The target is large ribosomal subunit protein bL9 from Candidatus Moranbacteria.

Target sequence: MKVILTRNVDNLGKEGEVKEVADGFARNFLFPKKMAEPATDAAIKNAEDKTKKKAESAKLELEEAQKLAEQLEGRELYVKVKETEGKLFGSVNEKTIAKTFKDEGIEINSENIKLLEPIKEMGEYDAQISLNHGLEANIRIILVGEEKTK

Starting binder sequence: SIREVIRFARRFLRVAEEEGVEEGVIENLELLLEMLEEAAESGDEEEIREAIRRARVILMIYARKYPRAYRRIQ

Predicted complex (target, then binder):
């Protein structure tokens, strides 16, 4: 008989898959343990729709990660800082970088930003942003002196 | 030269699988191939250019991150 798996079942299949199994196996093992349900035409259609929606959602998430990587890779980020004689007045860290991205309309978690060296003075620095699915982007941080207003 | 990009991506996917590269990378390479093949089938030049541009960035990122896999397909 055809059944729809309601959870992953070792050596049989994954949740949502339609499988042909022996009637006794379904009745005496799968159904009592709530590992599968009978594959009516409506149940098969519903399971197929659910699997399709899940695949579409996963595809969209991957596409978003690709777009973000494309947007960030090789990007020069200009960070306005206050400095005196080349020394920073304050600190520039991962949170500063995340805030600068946010001001440009890009949401980056500061936990996903890795500075290759500490920022202690004016200059240019390399950073890496970790993204989903093994993607990462290398960016350049360029410090720009900010004129004091008041 | 979308066919050259498809050929390179397909080889990269094969080598990445053999090297045991993390599942998220494999899934993303598979999606990239699907996107490239769909664009090629469409015959739409704008769609093809977009697909090639994205693929080159993603493949460059992975080639940099997995240099052993990249060397095997050179």
């Amino acid at each position: 008989m055809k059944v729809i798996l309601t959870r992953n079942v070792d050596n049989l299949g994954k949740e949502g898959e339609v499988k042909e199994v022996a009637d006794g196996f379904a009745r005496n093992f799968l159904f009592p343990k709530k590992m599968a349900e009978p594959a009516t035409d409506a149940a098969i259609k519903n399971a197929e729709d659910k699997t399709k929606k899940k695949a579409e959602s996963a595809k969209l998430e991957l596409e978003e990660a690709q777009k973000l990587a494309e947007q960030l890779e090789g990007r020069e980020l200009y960070v306005k800082v206050k400095e005196t004689e080349g020394k920073l007045f304050g600190s520039v860290n991962e949170k500063t970088i995340a805030k600068t991205f946010k001001d440009e309309g890009i949401e980056i978690n500061s936990e996903n930003i890795k500075l290759l060296e500490p920022i202690k003075e004016m200059g240019e620095y390399d950073a890496q942003i970790s993204l989903n699915h093994g993607l990462e982007a290398n960016i350049r941080i360029i410090l720009v002196g900010e004129e004091k207003t008041k | 030269s979308i066919r050259e990009v498809i050929r390179f991506a397909r080889r990269f996917l094969r080598v990445a699988e053999e090297e045991g590269v993390e599942e998220g990378v494999i899934e993303n390479l598979e999606l990239l191939l699907e996107m490239l093949e769909e664009a090629a089938e469409s015959g739409d030049e704008e769609e093809i250019r977009e697909a090639i541009r994205r693929a080159r960035v993603i493949l460059m990122i992975y080639a940099r991150k997995y240099p052993r896999a990249y060397r095997r397909i050179q």

All structures, and the effect of every substitution, are computed predictions rather than measurements.

## Variant 1: I58L

The I58L variant should bind far less tightly than the parent sequence, the best design so far. Binder I58, in helix 3, rests against target Q66 and L135; with leucine, no reliable complex is predicted. The two residues are isomers, so the site probably depends on shape as well as hydrophobicity. I58 stays.

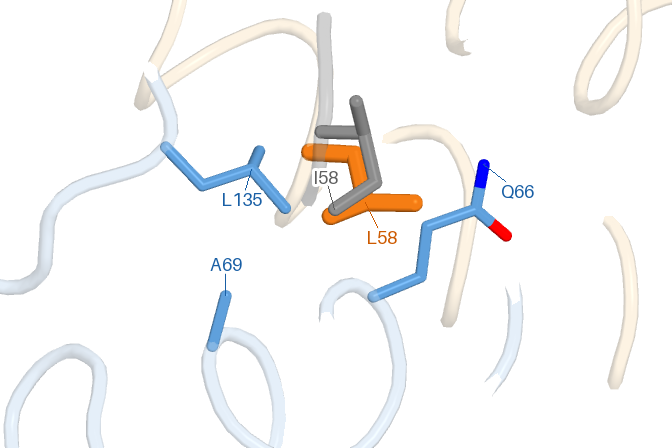
I58L beside target Q66, A69 and L135, with the old side chain gray, the new one orange and target residues blue. Each close-up shows one of several predicted models, with close polar atoms joined by dashes; the text follows the consensus of the predictions, so the two can differ.

## Variant 2: V57A

For the binder carrying V57A, predicted association is strongly disfavored relative to the parent sequence. Binder V57, also in helix 3, lies against target E70 and E73, whereas the alanine variant has no dependable binding mode. Valine's branched side chain may fill space that alanine leaves empty, and it is retained.

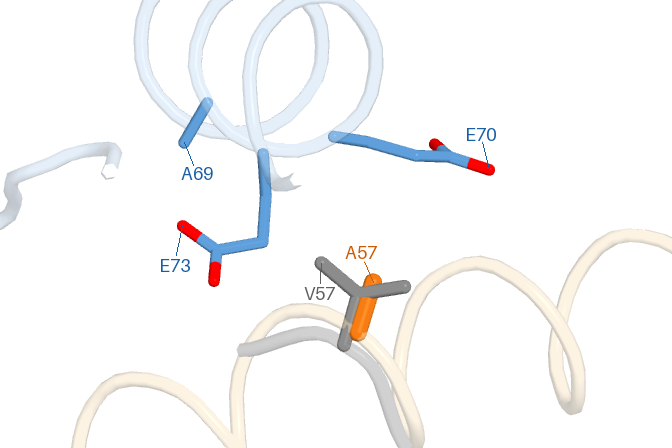
V57A with target A69, E70 and E73.

## Variant 3: I61L

The I61L variant's predicted affinity stays about level with that of the parent sequence. Binder I61 touches target E73 and E136, and leucine keeps only the E73 contact. Possibly in compensation, binder R64 gains a hydrogen bond to the target's E136 backbone, and binder E34 a salt bridge with target K59. The substitution is not adopted.

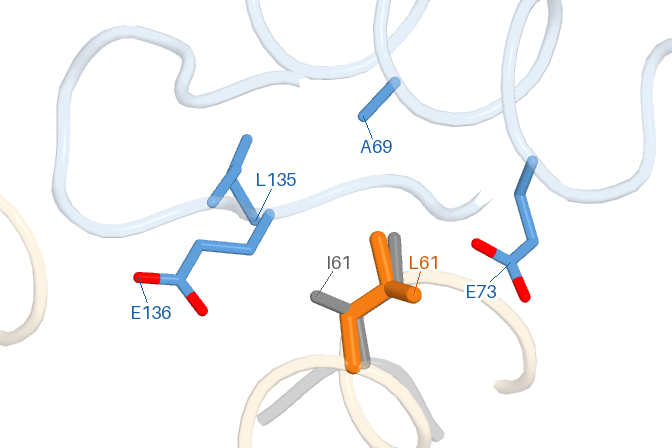
I61L with target A69, E73, L135 and E136.

## Variant 4: L32V

Following L32V, the binder is expected to bind much more weakly. Either residue at this helix 2 position only grazes target Q66, but binder R54 loses its packing against that glutamine. The shorter, β-branched valine may disturb how the binder's helices sit together. L32 remains.

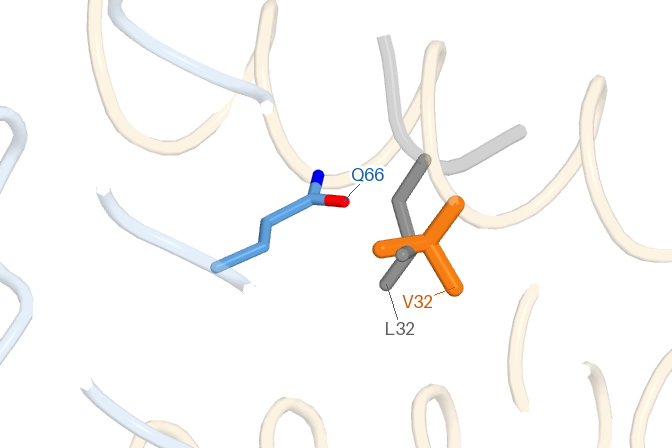
L32V with target Q66.

## Variant 5: R53H

The R53H variant should bind about as well as the parent sequence. Binder R53, in helix 3, forms a salt bridge with target E70, which histidine replaces with a hydrogen bond and packing. Elsewhere, binder N28, L31 and E34 add contacts with target Q66, E63 and K59, respectively. A full positive charge seems dispensable here, but without a gain, R53 is kept.

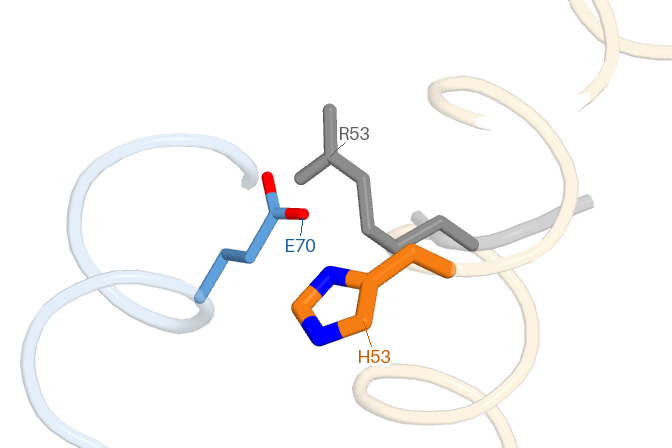
R53H with target E70.

## Variant 6: V25I

With V25I, predicted association is heavily disfavored relative to the parent sequence. Binder V25, in helix 2, only brushes the target loop at H133 and G134. Isoleucine presses against G134, and binder E22 loses its hydrogen bond to that glycine's backbone. The added bulk probably crowds the loop, and the substitution is discarded.

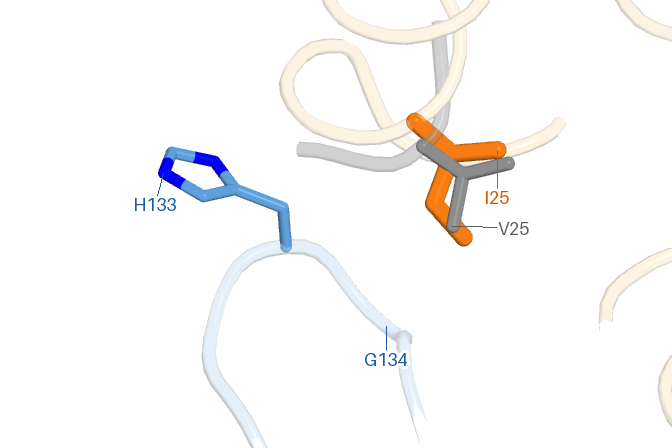
V25I with target H133 and G134.

## Variant 7: V25K

The V25K variant's affinity probably sinks far below that of the parent sequence. Valine's light contact with target H133 and G134 gives way to an uncertain placement of the whole binder. Lysine and isoleucine differ in charge but both exceed valine in size, suggesting limited room. V25 stays.

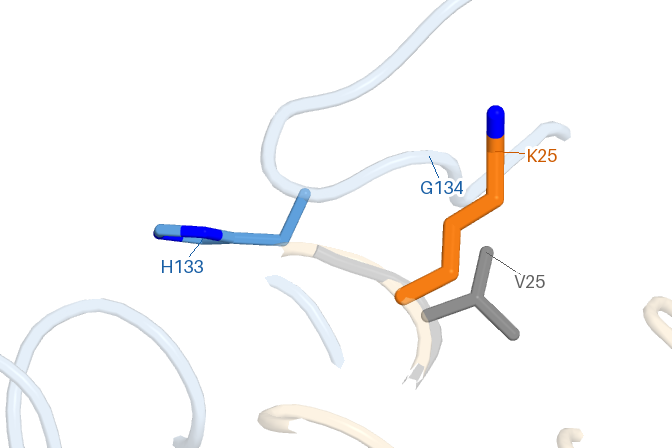
V25K with target H133 and G134.

## Variant 8: K65L

Following K65L, predicted binding is much weaker. Binder K65, in helix 3, hydrogen-bonds to the backbone of target G134 and lies along target E136. Leucine's side chain cannot donate a hydrogen bond or complement a nearby acid, which may explain why no convincing complex emerges. The parent sequence is unchanged.

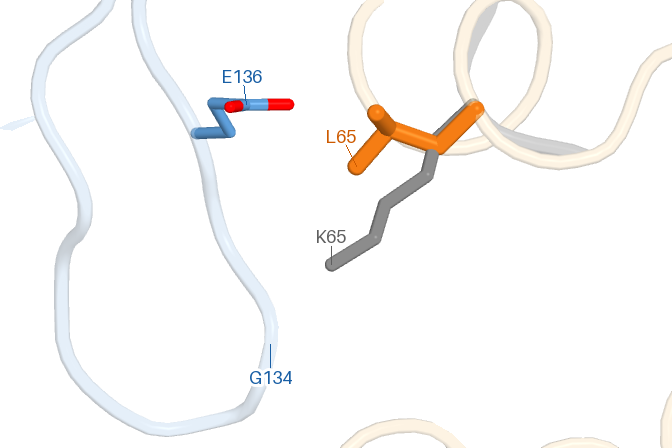
K65L with target G134 and E136.

## Variant 9: V57Q

The V57Q variant should bind far less tightly than the parent sequence. Glutamine could in principle hydrogen-bond to target E70 and E73, which valine contacts, yet the model finds no reliable arrangement. Together with V57A, this suggests a close fit for a compact, branched side chain. V57 is kept.

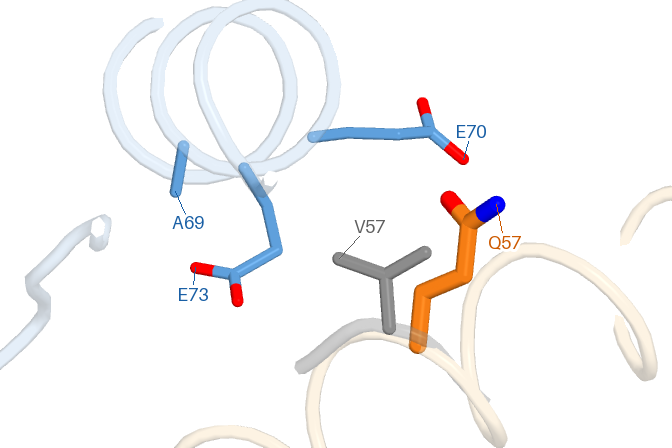
V57Q with target A69, E70 and E73.

## Variant 10: E38W

For the binder carrying E38W, predicted association is disfavored relative to the parent sequence. Binder E38, in helix 2, sits at the fringe of target K59. Tryptophan makes no lasting contact with the target, although binder E34 gains a salt bridge with K59. Losing a negative charge near that lysine may be the cost, and E38 remains.

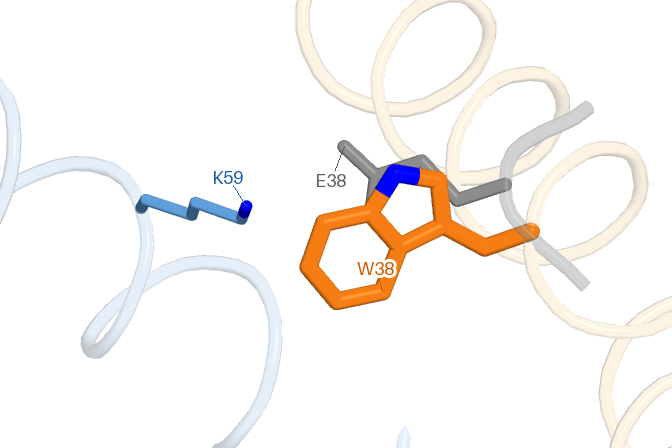
E38W with target K59.

## Variant 11: E27D

The E27D variant's affinity probably stays level with that of the parent sequence. Both acids at this helix 2 position only skim target L62, so shortening the side chain plausibly matters little. New contacts of binder L31 with target E63 and binder E34 with target K59 bring no evident benefit. The substitution is not carried forward.

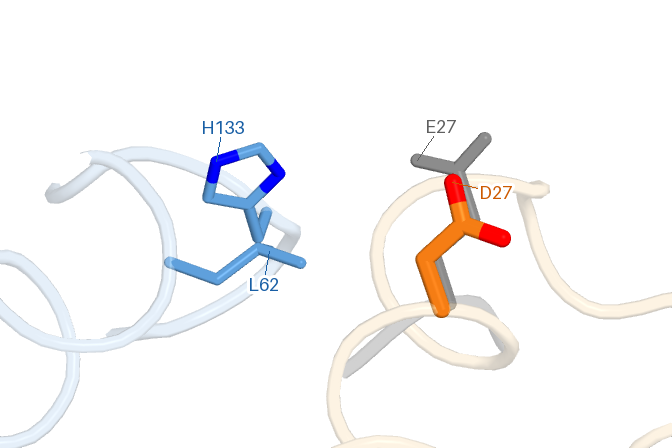
E27D with target L62 and H133.

## Variant 12: R64K

Following R64K, the binder is predicted to bind much more weakly. Binder R64, in helix 3, forms a salt bridge with target E73, and so does lysine, so the contacts do not explain the drop. Arginine's longer reach and broad guanidinium group may matter. R64 stays.

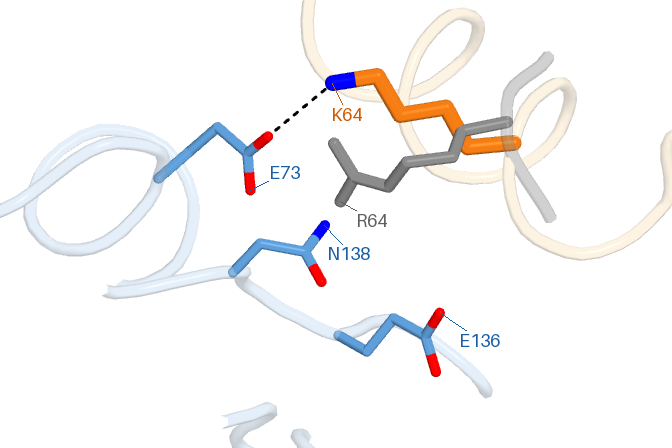
R64K with target E73, E136 and N138.

## Variant 13: K65Y

The K65Y variant should bind far less tightly than the parent sequence. Where lysine engages target G134 and E136, tyrosine leaves the complex poorly defined. Tyrosine can donate a hydrogen bond but, like leucine, lacks a flexible chain ending in a positive charge, which this site appears to need. K65 is retained.

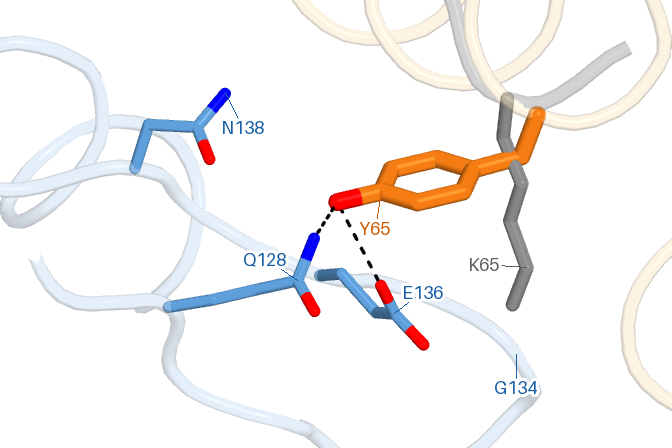
K65Y with target Q128, G134, E136 and N138.

## Variant 14: M60K

With M60K, predicted association is favored over the parent sequence. Binder M60, in helix 3, merely rests against target E73, whereas lysine forms a salt bridge with it. Binder R64 also gains a hydrogen bond to the target's E136 backbone and contact with target N138. Matching the glutamate's charge is the likely benefit, and this variant becomes the parent sequence.

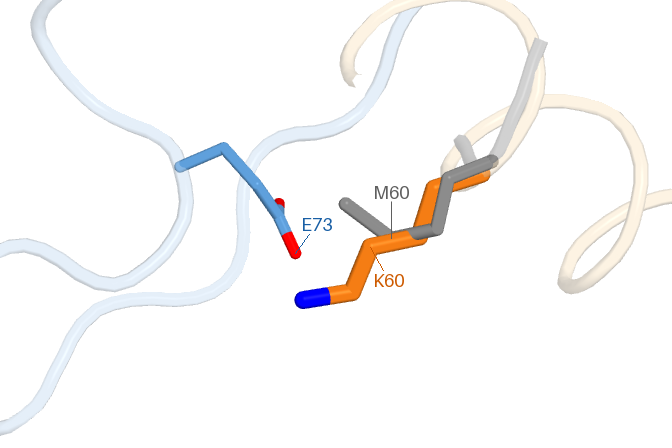
M60K with target E73.

## Variant 15: R53H

Tried in the M60K background, R53H probably leaves affinity level with that of the new parent sequence. Histidine again trades the salt bridge with target E70 for a hydrogen bond and packing, and binder R54 now lies against E70 too. The two ways of engaging this glutamate appear comparable, and R53 stays.

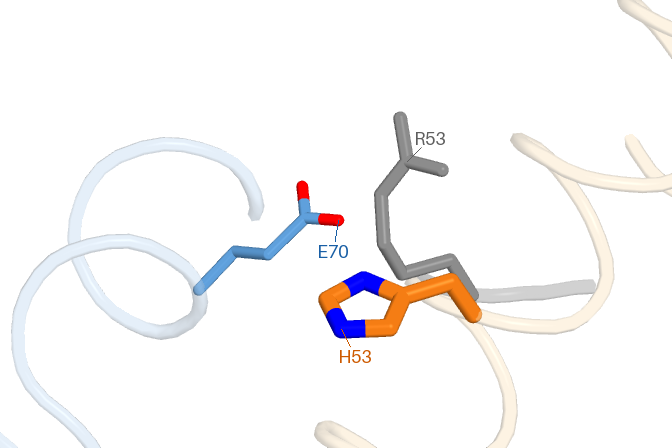
R53H with target E70.

## Variant 16: L31Y

Following L31Y, the binder is expected to bind more strongly than the parent sequence. Binder L31, in helix 2, contacts target K59 and L62. Tyrosine keeps these contacts, extends to target E63 and Q66, and hydrogen-bonds to E63. Binder R54 also gains a salt bridge with E63 and packing against target E70. A broad ring with a polar tip seems to suit this mixed hydrophobic and polar surface, and the substitution is adopted.

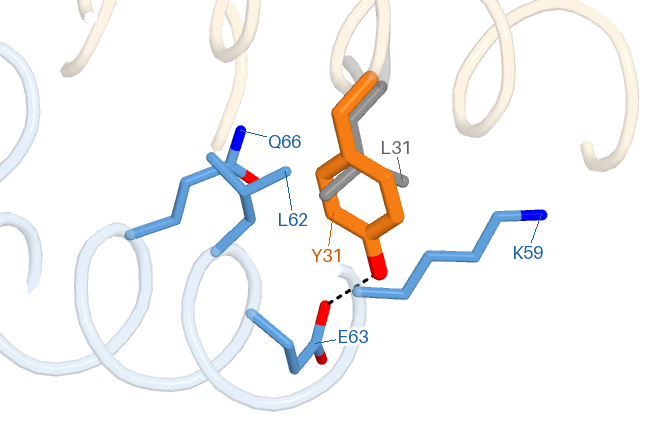
L31Y with target K59, L62, E63 and Q66.

## What the target wants from a binder

The best design carries L31Y/M60K. Its interface is modelled with confidence, and its predicted binding is far stronger than that of the starting binder.

Final binder sequence: SIREVIRFARRFLRVAEEEGVEEGVIENLEYLLEMLEEAAESGDEEEIREAIRRARVILKIYARKYPRAYRRIQ

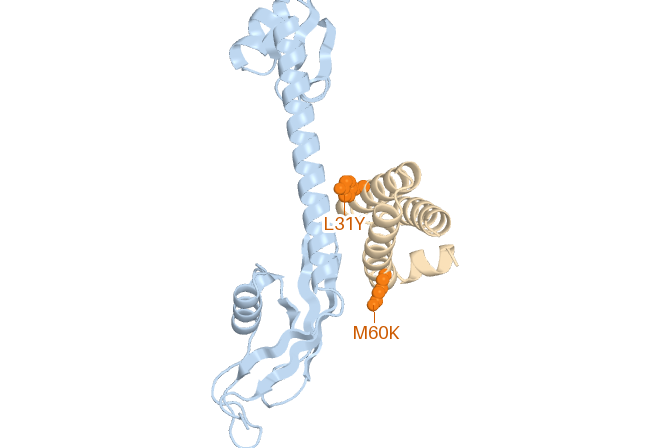
The final complex, with the target pale blue, the binder pale orange and the substituted side chains as orange spheres.

The predictions favor a helix 3 with a snug hydrophobic center flanked by positive charge. Binder V57, I58 and I61 cover target Q66, E70, E73, L135 and E136; position 61 tolerates leucine, but position 58 does not. Binder R53 and R54 pair with target E70, with histidine an acceptable alternative at 53. Target E73 is best served by lysine at binder position 60 and arginine at 64.

The target loop at H133 and G134 offers backbone hydrogen bonds to binder E22, Y62 and K65, and that lysine also pairs with target E136. Along helix 2, the predictions favor tyrosine at position 31, reaching target E63, while binder N28 hydrogen-bonds to target Q66 and binder E34 pairs with target K59.

The predictions argue against enlarging binder V25, shortening L32, placing tryptophan at 38, putting alanine or glutamine at 57, or replacing K65 with leucine or tyrosine. Even conservative substitutions such as I58L and R64K can be costly. The predicted gains come where a new side chain keeps its existing target partners and adds a complementary polar interaction.